# Interface mutations in a nanobody designed against XisI

The starting design is a 119-residue nanobody (VHH) modelled against the XisI protein from the Terrabacteria group, where it lies across helices, strands and an acidic loop. All structures and effects on binding described here are computed predictions, not measurements.

Target sequence: MDSLTNQYRQIIKKILEEYGDFLGNDEQVKVELVLDEKNDRYLLVETGWKNGYRIYGSLLHLDLIDGKVWIQHDGTEEGIANDLVAAGIPKGHIILGFKAPDVRKYTEFAVF

Starting nanobody sequence: QLQLVESGGGLVQAGGSLRLSCTASGRTFAMGWFRQGPGKEREFVALIRWSLGLTYYADSVKGRFTISRDNAKNTLYLQMNSLKSEDTAVYYCAARNTVYKDRLEEDYWGKGTRVTVSS

A model of the two together, with the target as the first chain:
Amino acid sequence: MDSLTNQYRQIIKKILEEYGDFLGNDEQVKVELVLDEKNDRYLLVETGWKNGYRIYGSLLHLDLIDGKVWIQHDGTEEGIANDLVAAGIPKGHIILGFKAPDVRKYTEFAVF
Amino acid sequence: QLQLVESGGGLVQAGGSLRLSCTASGRTFAMGWFRQGPGKEREFVALIRWSLGLTYYADSVKGRFTISRDNAKNTLYLQMNSLKSEDTAVYYCAARNTVYKDRLEEDYWGKGTRVTVSS
């Protein structure tokens, strides 16, 4: 349903923006939000240089596919799945994409 | 160093209400309340995401306790209604200013405020 999918898009964007706003004061490591609503791909990527080392990687990577939120990567302490549930997305519409398909059945979340 | 100062604890009759406050000295990502009853381990009570205002509650307090914040005063609140004897505990304000799961715990804690619920 387009209305529900749009609600999920807004939830995902707001949560990623909160993380980005909190992190965005680091002078050495930039936070880049990739909010691609056309393809429903949502990433928070860190880039920069710290103490001579290249910093590059995603903190968060979420896809919205067929009305469900796939968590492809989650580097947060709190767990982005819990944030999505608190914001109103049912557990049955959240997939822990970072877990192997045969392991997902042992979670409270959807397998697919 | 982030500092947290709780207030508002006290003695209250069962069925009564109490409001706890916690003032933070600096910016936080999330703030919350934990409690430790006599002879028990510290347990989660409630948490609020500072910017978005998303709230999380332990099942044992849902519908009775309300967490809130005042951004201008940098102050966290816990409104506790319909208090029961099992709510007797030292209540600790906690704050987190990191988001990374692969780092050492960087939670900040207040010294706690005692709540005693009499029958």
């Amino acid at each position: 349903m387009d209305s529900l999918t749009n609600q999920y898009r807004q939830i995902i964007k707001k949560i990623l923006e909160e993380y980005g706003d909190f992190l965005g004061n680091d002078e050495q490591v930039k936070v880049e939000l990739v909010l691609d609503e056309k393809n429903d791909r949502y990433l928070l990527v860190e880039t920069g240089w710290k103490n001579g080392y290249r910093i590059y990687g995603s903190l968060l990577h979420l896809d919205l596919i067929d009305g469900k939120v796939w968590i492809q990567h989650d580097g947060t302490e709190e767990g982005i799945a819990n944030d999505l549930v608190a914001a109103g997305i049912p557990k049955g519409h959240i997939i822990l994409g970072f877990k192997a398909p045969d392991v997902r059945k042992y979670t409270e979340f959807a397998v697919f | 160093q982030l500092q947290l100062v709780e207030s508002g604890g006290g003695l209250v009759q069962a069925g009564g209400s109490l409001r706890l406050s916690c003032t933070a000295s600096g910016r936080t990502f999330a703030m919350g309340w934990f409690r430790q009853g006599p002879g028990k381990e510290r347990e989660f009570v409630a948490l609020i995401r500072w910017s978005l205002g998303l709230t999380y509650y332990a099942d044992s307090v849902k519908g009775r306790f309300t967490i809130s914040r005042d951004n201008a005063k940098n102050t966290l609140y816990l409104q506790m209604n319909s208090l029961k004897s099992e709510d007797t505990a030292v209540y600790y304000c906690a704050a987190r200013n990191t988001v990374y799961k692969d780092r050492l715990e960087e939670d900040y804690w207040g010294k706690g405020t005692r709540v005693t619920v009499s029958s």

Residues are numbered sequentially along each chain, not by an antibody scheme. Binder Arg27, Phe29, Arg49 and Leu52 meet the target's helical stretch from Lys14 to Leu23, while binder Leu54 and Tyr56 face another helix, around target Asp83 and Ala87. The binder's third loop, including Arg96, Val99, Tyr100 and Lys101, follows the target loop from Gly75 to Glu78 and reaches the neighbouring helix and strands. Each mutant is made from, and compared with, the best design so far, called the baseline.

## The Glu77 loop and the Phe22 helix

The first mutant has arginine in place of Ser51 and serine in place of Lys101. Ser51 only grazes target Glu18, whereas Lys101 lies along target Gly75, Thr76 and Glu77 and hydrogen-bonds to the backbone of Asp74 and Gly75. Predicted binding goes down. The mutant cannot be placed reliably on the target, and neither mutation can be blamed individually.

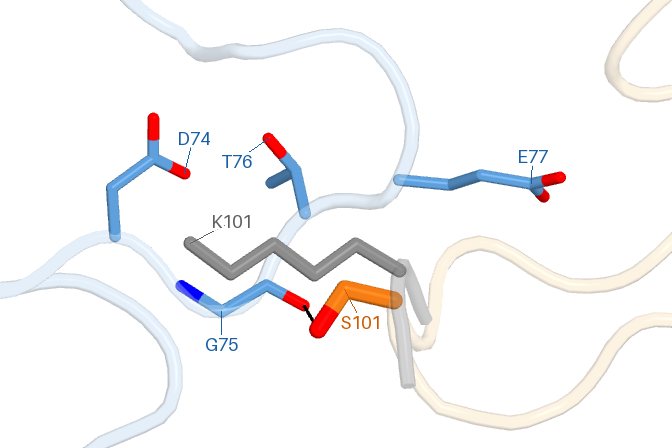
Serine in place of binder Lys101 near target Asp74 to Glu77, with the old side chain gray, the new one orange and target residues blue. Here and below, any dashes link polar atoms that lie close in one sampled model; the text counts only contacts that most of the models share.

Lysine in place of Leu52 alters a residue that rests on target Lys14, Ile15 and Glu18, with a backbone hydrogen bond to the last. With this mutation, the binder is predicted to underperform the baseline. Its position is uncertain, but a charged side chain plausibly suits the nonpolar target Ile15 less well and may be repelled by Lys14.

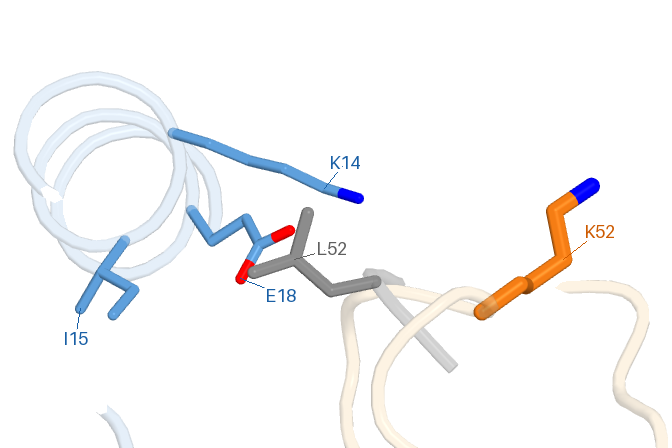
Lysine in place of binder Leu52, with target Lys14, Ile15 and Glu18.

The next mutant has leucine in place of Val99, which nestles among target Tyr19, Phe22 and Leu23 and pairs its backbone with that of Glu77. The complex is expected to form less readily, and no dependable arrangement emerges. Because leucine is also hydrophobic, the loss suggests a preference for valine's compact, β-branched shape.

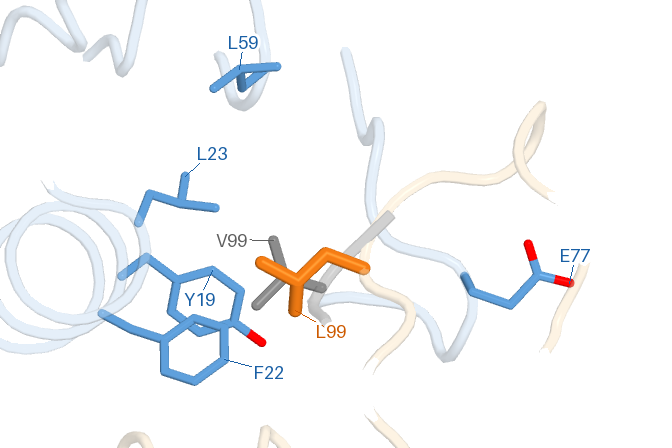
Leucine in place of binder Val99, with target Tyr19, Phe22, Leu23, Leu59 and Glu77.

Histidine in place of Ser51, at the margin of target Glu18, is combined with asparagine in place of Val99, in the same hydrophobic patch. Against the baseline, the pair is predicted to give a poorer binder, whose contacts remain unresolved. Burying a polar amide may be costly, although the histidine could also contribute.

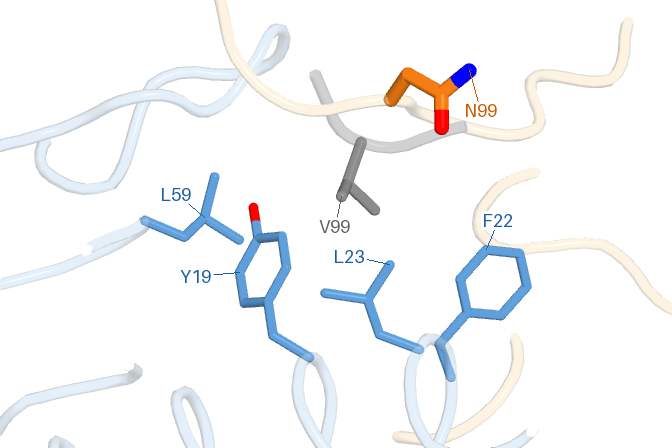
Asparagine in place of binder Val99, overlaid on the earlier design's pose, with target Tyr19, Phe22, Leu23 and Leu59.

Glutamate in place of Val99 changes the side chain facing target Tyr19, Phe22 and Leu23 once more. The computed affinity falls, and the binder has no well-defined placement. A carboxylate is probably ill suited to a nonpolar patch bordered by target Glu77 and Glu78.

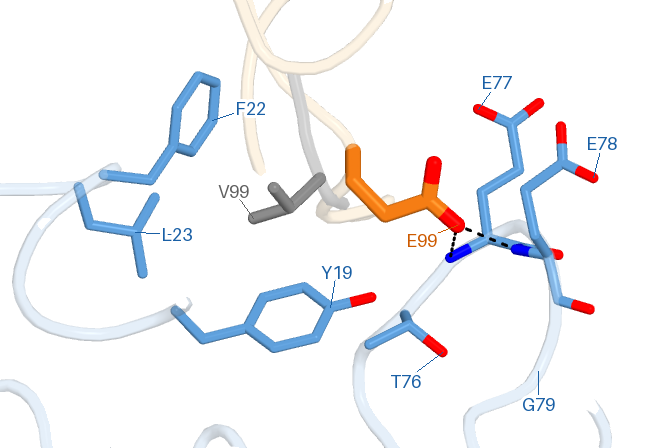
Glutamate in place of binder Val99, with target Tyr19, Phe22, Leu23 and Thr76 to Gly79.

Lysine in place of Phe29 exchanges a ring that lies against target Glu18, Tyr19 and Phe22 for a flexible, charged chain. Modelled binding goes down. No trustworthy contacts can be assigned, but any attraction to target Glu18 apparently fails to make up for the aromatic packing.

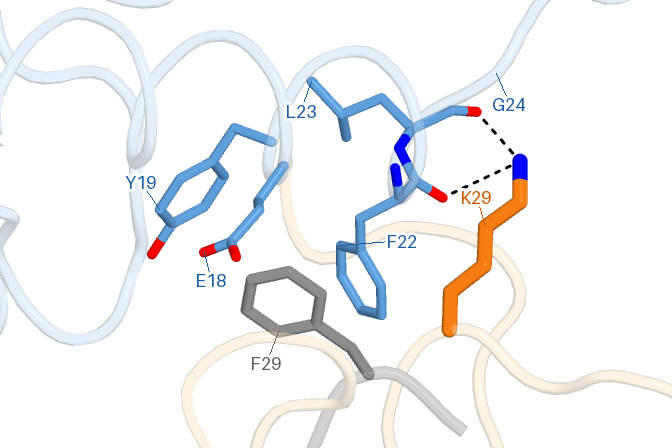
Lysine in place of binder Phe29, with target Glu18, Tyr19, Phe22 and Leu23.

Another mutant carries isoleucine in place of Thr28 and tyrosine in place of Thr98. Both threonines only brush target Phe22. With these mutations, the binder is predicted to outbind the baseline by a wide margin, and both are carried forward. Tyr98 lies against target Glu77, Ile28 remains peripheral, and binder Phe29 and Arg96 gain packing with target Glu78. Fuller coverage of the acidic loop is a likely explanation, though the mutations are not tested separately.

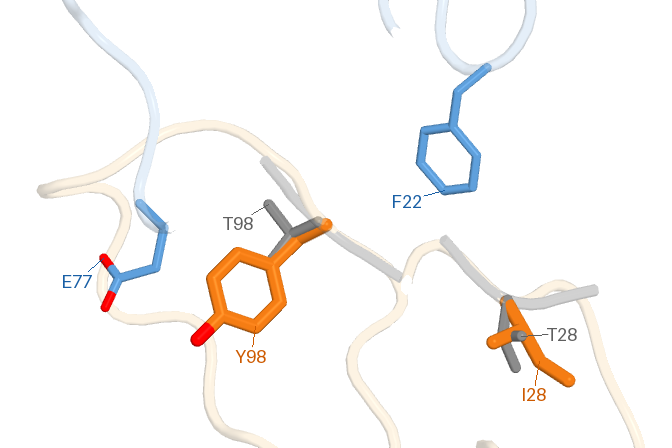
Tyrosine in place of binder Thr98 and isoleucine in place of Thr28, with target Phe22 and Glu77.

## The Glu46 and Leu59 site and its surroundings

Tryptophan in place of Tyr100 enlarges a side chain that contacts target Leu23, Glu46 and Leu59 and hydrogen-bonds to Glu46. The complex is predicted to form far less readily, and its geometry is left in doubt. The rigid indole may be too bulky for this site.

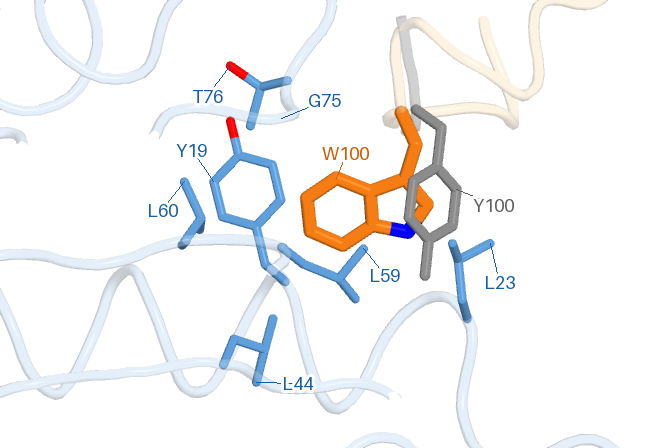
Tryptophan in place of binder Tyr100, with target residues including Tyr19, Leu23, Leu44 and Leu59.

Proline in place of Ile28, which skims target Phe22, comes with serine in place of Tyr98, which rests on target Glu77. Against the baseline, this is predicted to leave a much poorer binder. Both new residues only graze target Phe22. Binder Arg27 loses its hold on that residue, binder Phe29 leaves target Glu78, and binder Glu105 comes close to the like-charged target Glu77. Lost packing and charge repulsion probably both contribute.

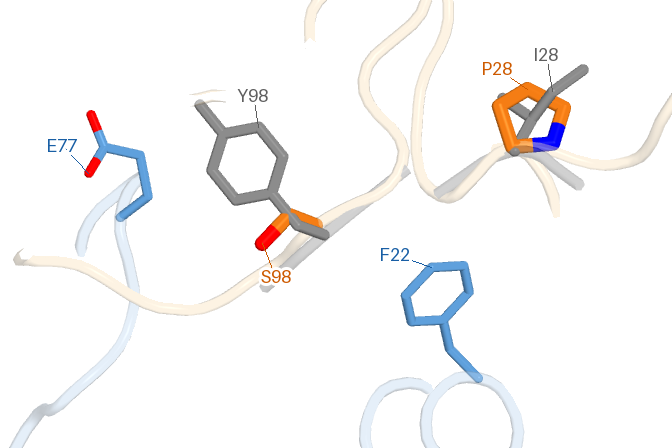
Serine in place of binder Tyr98 and proline in place of Ile28, with target Phe22 and Glu77.

Lysine in place of Tyr100 changes the residue held among target Leu23, Glu46 and Leu59. The predicted affinity rises, and this mutant becomes the baseline. Lys100 keeps the same packing partners and forms a salt bridge with target Glu46 where tyrosine made a hydrogen bond, while binder Lys101 loses packing with target Gly75. The slender chain probably fits the leucines well, with its charged tip accommodated by the glutamate.

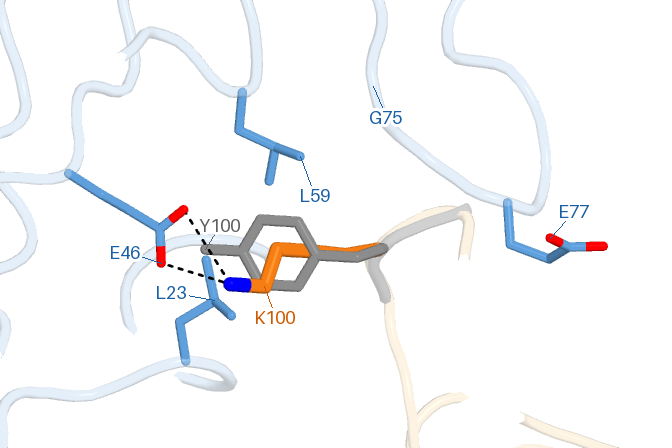
Lysine in place of binder Tyr100, with target Leu23, Glu46, Leu59, Gly75 and Glu77.

## The helical faces and the adjoining strands

Tyrosine in place of Phe29 adds a hydroxyl to the ring touching target Glu18, Tyr19 and Phe22. Predicted binding drops sharply. Tyr29 hydrogen-bonds to target Tyr19 and contacts Glu78 instead of Glu18. Binder Arg49 trades packing on target Tyr19 for a hydrogen bond and loses a salt bridge that it makes with Glu78 in the baseline. The hydroxyl seems to disturb a network worth more than the new hydrogen bonds.

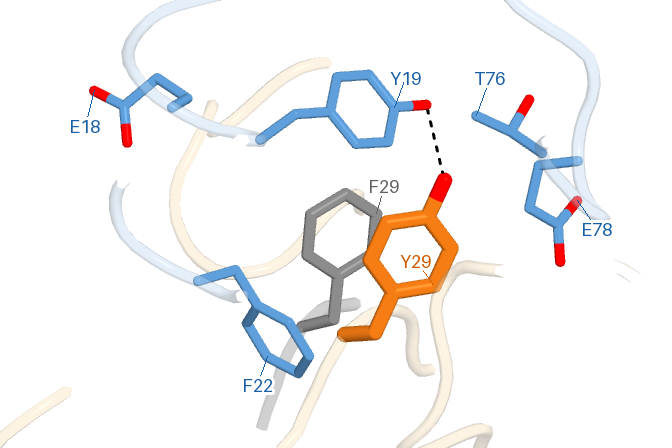
Tyrosine in place of binder Phe29, with target Glu18, Tyr19, Phe22, Thr76 and Glu78.

The next mutant has glutamate in place of Tyr56, which hydrogen-bonds to target Asp83 and covers Ala86. In the model, it underperforms the baseline. Glu56 makes only glancing contact with target Asn82, and binder Arg49 loses its packing with target Tyr19 and its salt bridge to Glu78. Removing the ring and placing a negative charge near target Asp83 are both plausible costs.

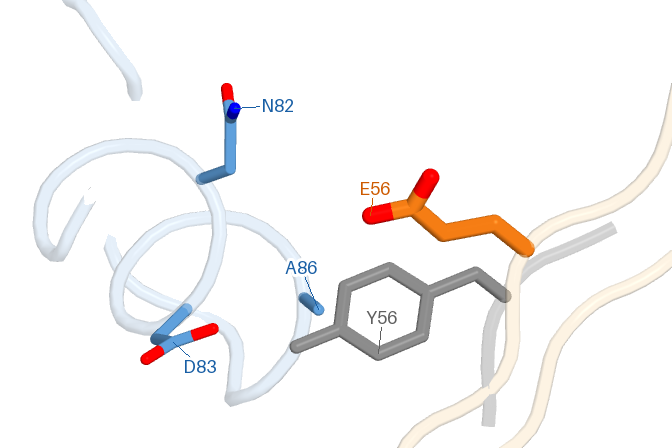
Glutamate in place of binder Tyr56, with target Asn82, Asp83 and Ala86.

Serine in place of Lys100 shortens the side chain that spans target Leu23 and Leu59 and pairs with Glu46. The complex is expected to form less readily. Ser100 scarcely reaches target Leu59, Gly75 and Glu77. Binder Arg103 takes up a salt bridge with target Glu46 without restoring predicted binding, which suggests that filling the site matters beyond pairing the charge.

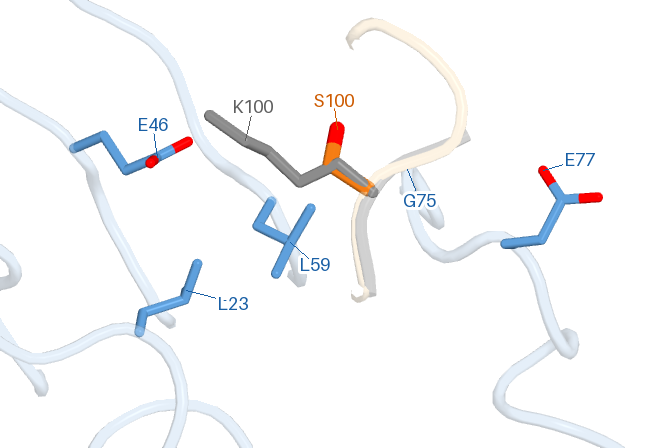
Serine in place of binder Lys100, with target Leu23, Glu46, Leu59, Gly75 and Glu77.

Glycine in place of Leu54 removes the side chain that sits on target Ala87. Against the baseline, the result is predicted to be a far poorer binder. Gly54 hardly meets target Ala86. Further away, binder Phe29 loses packing with target Glu18, and binder Arg49 loses its salt bridge to target Glu18 and its packing with Tyr19. The leucine may therefore help position the surrounding interface, and glycine may also loosen the loop.

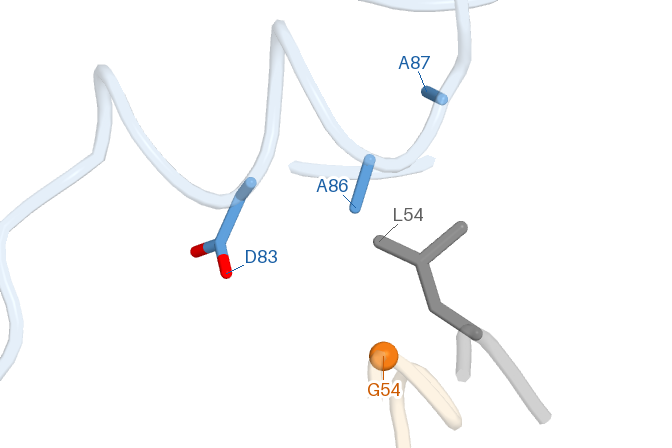
Glycine in place of binder Leu54, with target Asp83, Ala86 and Ala87.

Glycine in place of Tyr56 is paired with serine in place of Lys101. In the baseline, Tyr56 engages target Asp83 and Ala86, while Lys101 touches target Thr76 and shares a backbone hydrogen bond with Gly75. The computed affinity falls steeply. Gly56 has no persistent contact, whereas Ser101 keeps the backbone bond, adds a hydrogen bond to target Gly75 and touches Glu77. Loss of the tyrosine is a plausible cause, but the serine's share cannot be separated.

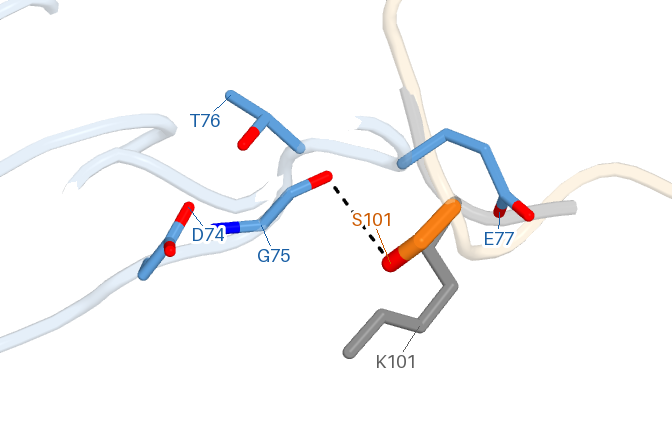
Serine in place of binder Lys101, with target Asp74, Gly75, Thr76 and Glu77.

## The surface around Glu18, Phe22 and Glu78

Lysine in place of Arg49 accompanies leucine in place of Lys100. Arg49 forms salt bridges with target Glu18, Glu78 and Asp83 and leans on Tyr19, while Lys100 pairs with target Glu46 beside Leu23 and Leu59. Predicted binding stays about the same, and the baseline is retained. Lys49 keeps the bridges to target Glu78 and Asp83 and hydrogen-bonds to Tyr19. Leu100 still contacts both target leucines. Nonpolar packing may thus suffice at position 100, although the mutations could be offsetting each other.

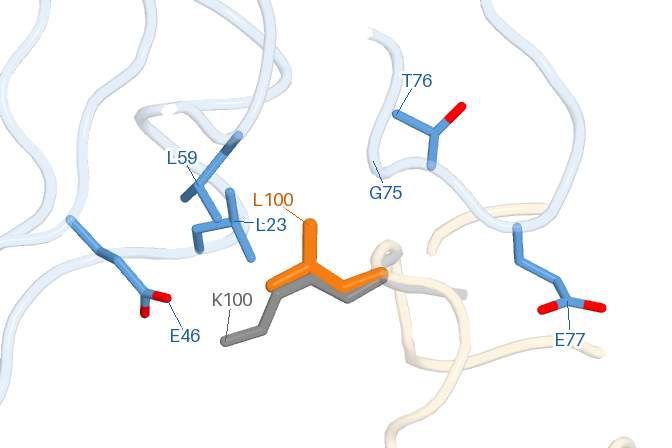
Leucine in place of binder Lys100, with target Leu23, Glu46, Leu59 and Gly75 to Glu77.

Serine in place of Ala30 and glycine in place of Ser51 alter residues that lightly touch target Glu78 and Glu18, respectively. With both mutations, the binder is predicted to outbind the baseline, and the pair is carried forward. Ser30 hydrogen-bonds to target Glu78 and the Gly51 backbone to target Glu18, while binder Arg49 loses packing with target Tyr19. Satisfying these carboxylates with little added bulk probably helps, though neither mutation is tested alone.

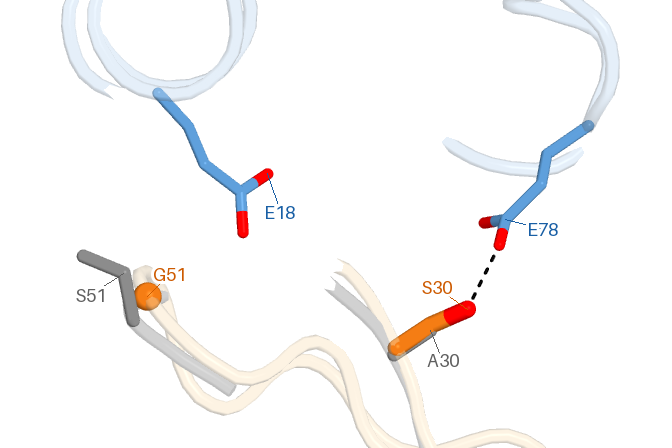
Serine in place of binder Ala30 and glycine in place of Ser51, with target Glu18 and Glu78.

Methionine in place of Arg27 changes a residue that lies on target Phe22 and hydrogen-bonds to its backbone. The complex is predicted to form less readily. Met27 preserves the packing but not the hydrogen bond. Among other shifts, binder Phe29 and Arg49 lose packing with target Glu18, and Arg49 loses its salt bridge to target Glu78. The arginine's polar tip may anchor this edge of the interface.

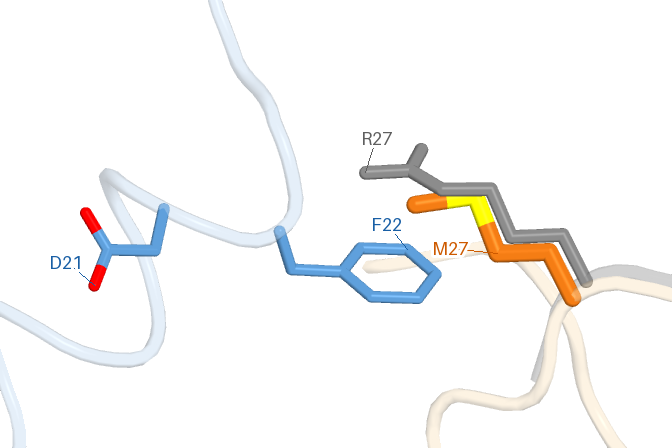
Methionine in place of binder Arg27, with target Asp21 and Phe22.

## The interface as a whole

The best design carries isoleucine in place of Thr28, serine in place of Ala30, glycine in place of Ser51, tyrosine in place of Thr98 and lysine in place of Tyr100. It is predicted to bind far better than the starting design, and its interface is modelled with confidence.

Final nanobody sequence: QLQLVESGGGLVQAGGSLRLSCTASGRIFSMGWFRQGPGKEREFVALIRWGLGLTYYADSVKGRFTISRDNAKNTLYLQMNSLKSEDTAVYYCAARNYVKKDRLEEDYWGKGTRVTVSS

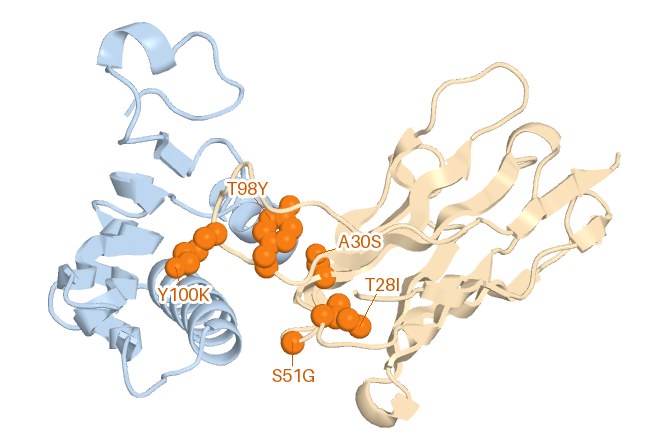
The whole final complex, with the target pale blue, the binder pale orange and side chains that differ from the start as orange spheres.

The predictions favor closely fitted nonpolar side chains on the target's helices: binder Phe29 and Val99 around target Tyr19 and Phe22, binder Leu52 on target Ile15, and binder Leu54 on target Ala87. At binder position 100, they favor a side chain long enough to reach the target's leucines without great bulk. Lysine does this while pairing with target Glu46, and leucine is tolerated alongside lysine at position 49.

Around these contacts, the largely acidic target surface is best matched in the models by positive charges and hydrogen-bond donors. Binder Arg49 and Arg96 supply salt bridges, Tyr56 bonds to target Asp83, and Arg27 holds the backbone of target Phe22. Binder Ile28 with Tyr98, and Ser30 with Gly51, are favored as pairs.

The predictions disfavor the charged replacements tried at binder positions 29, 52 and 99, an acid at 56, very small residues at 54 or 100, and tryptophan at 100. Even leucine for Val99 or tyrosine for Phe29 lowers predicted binding, so chemical similarity alone is a poor guide where the fit appears tight.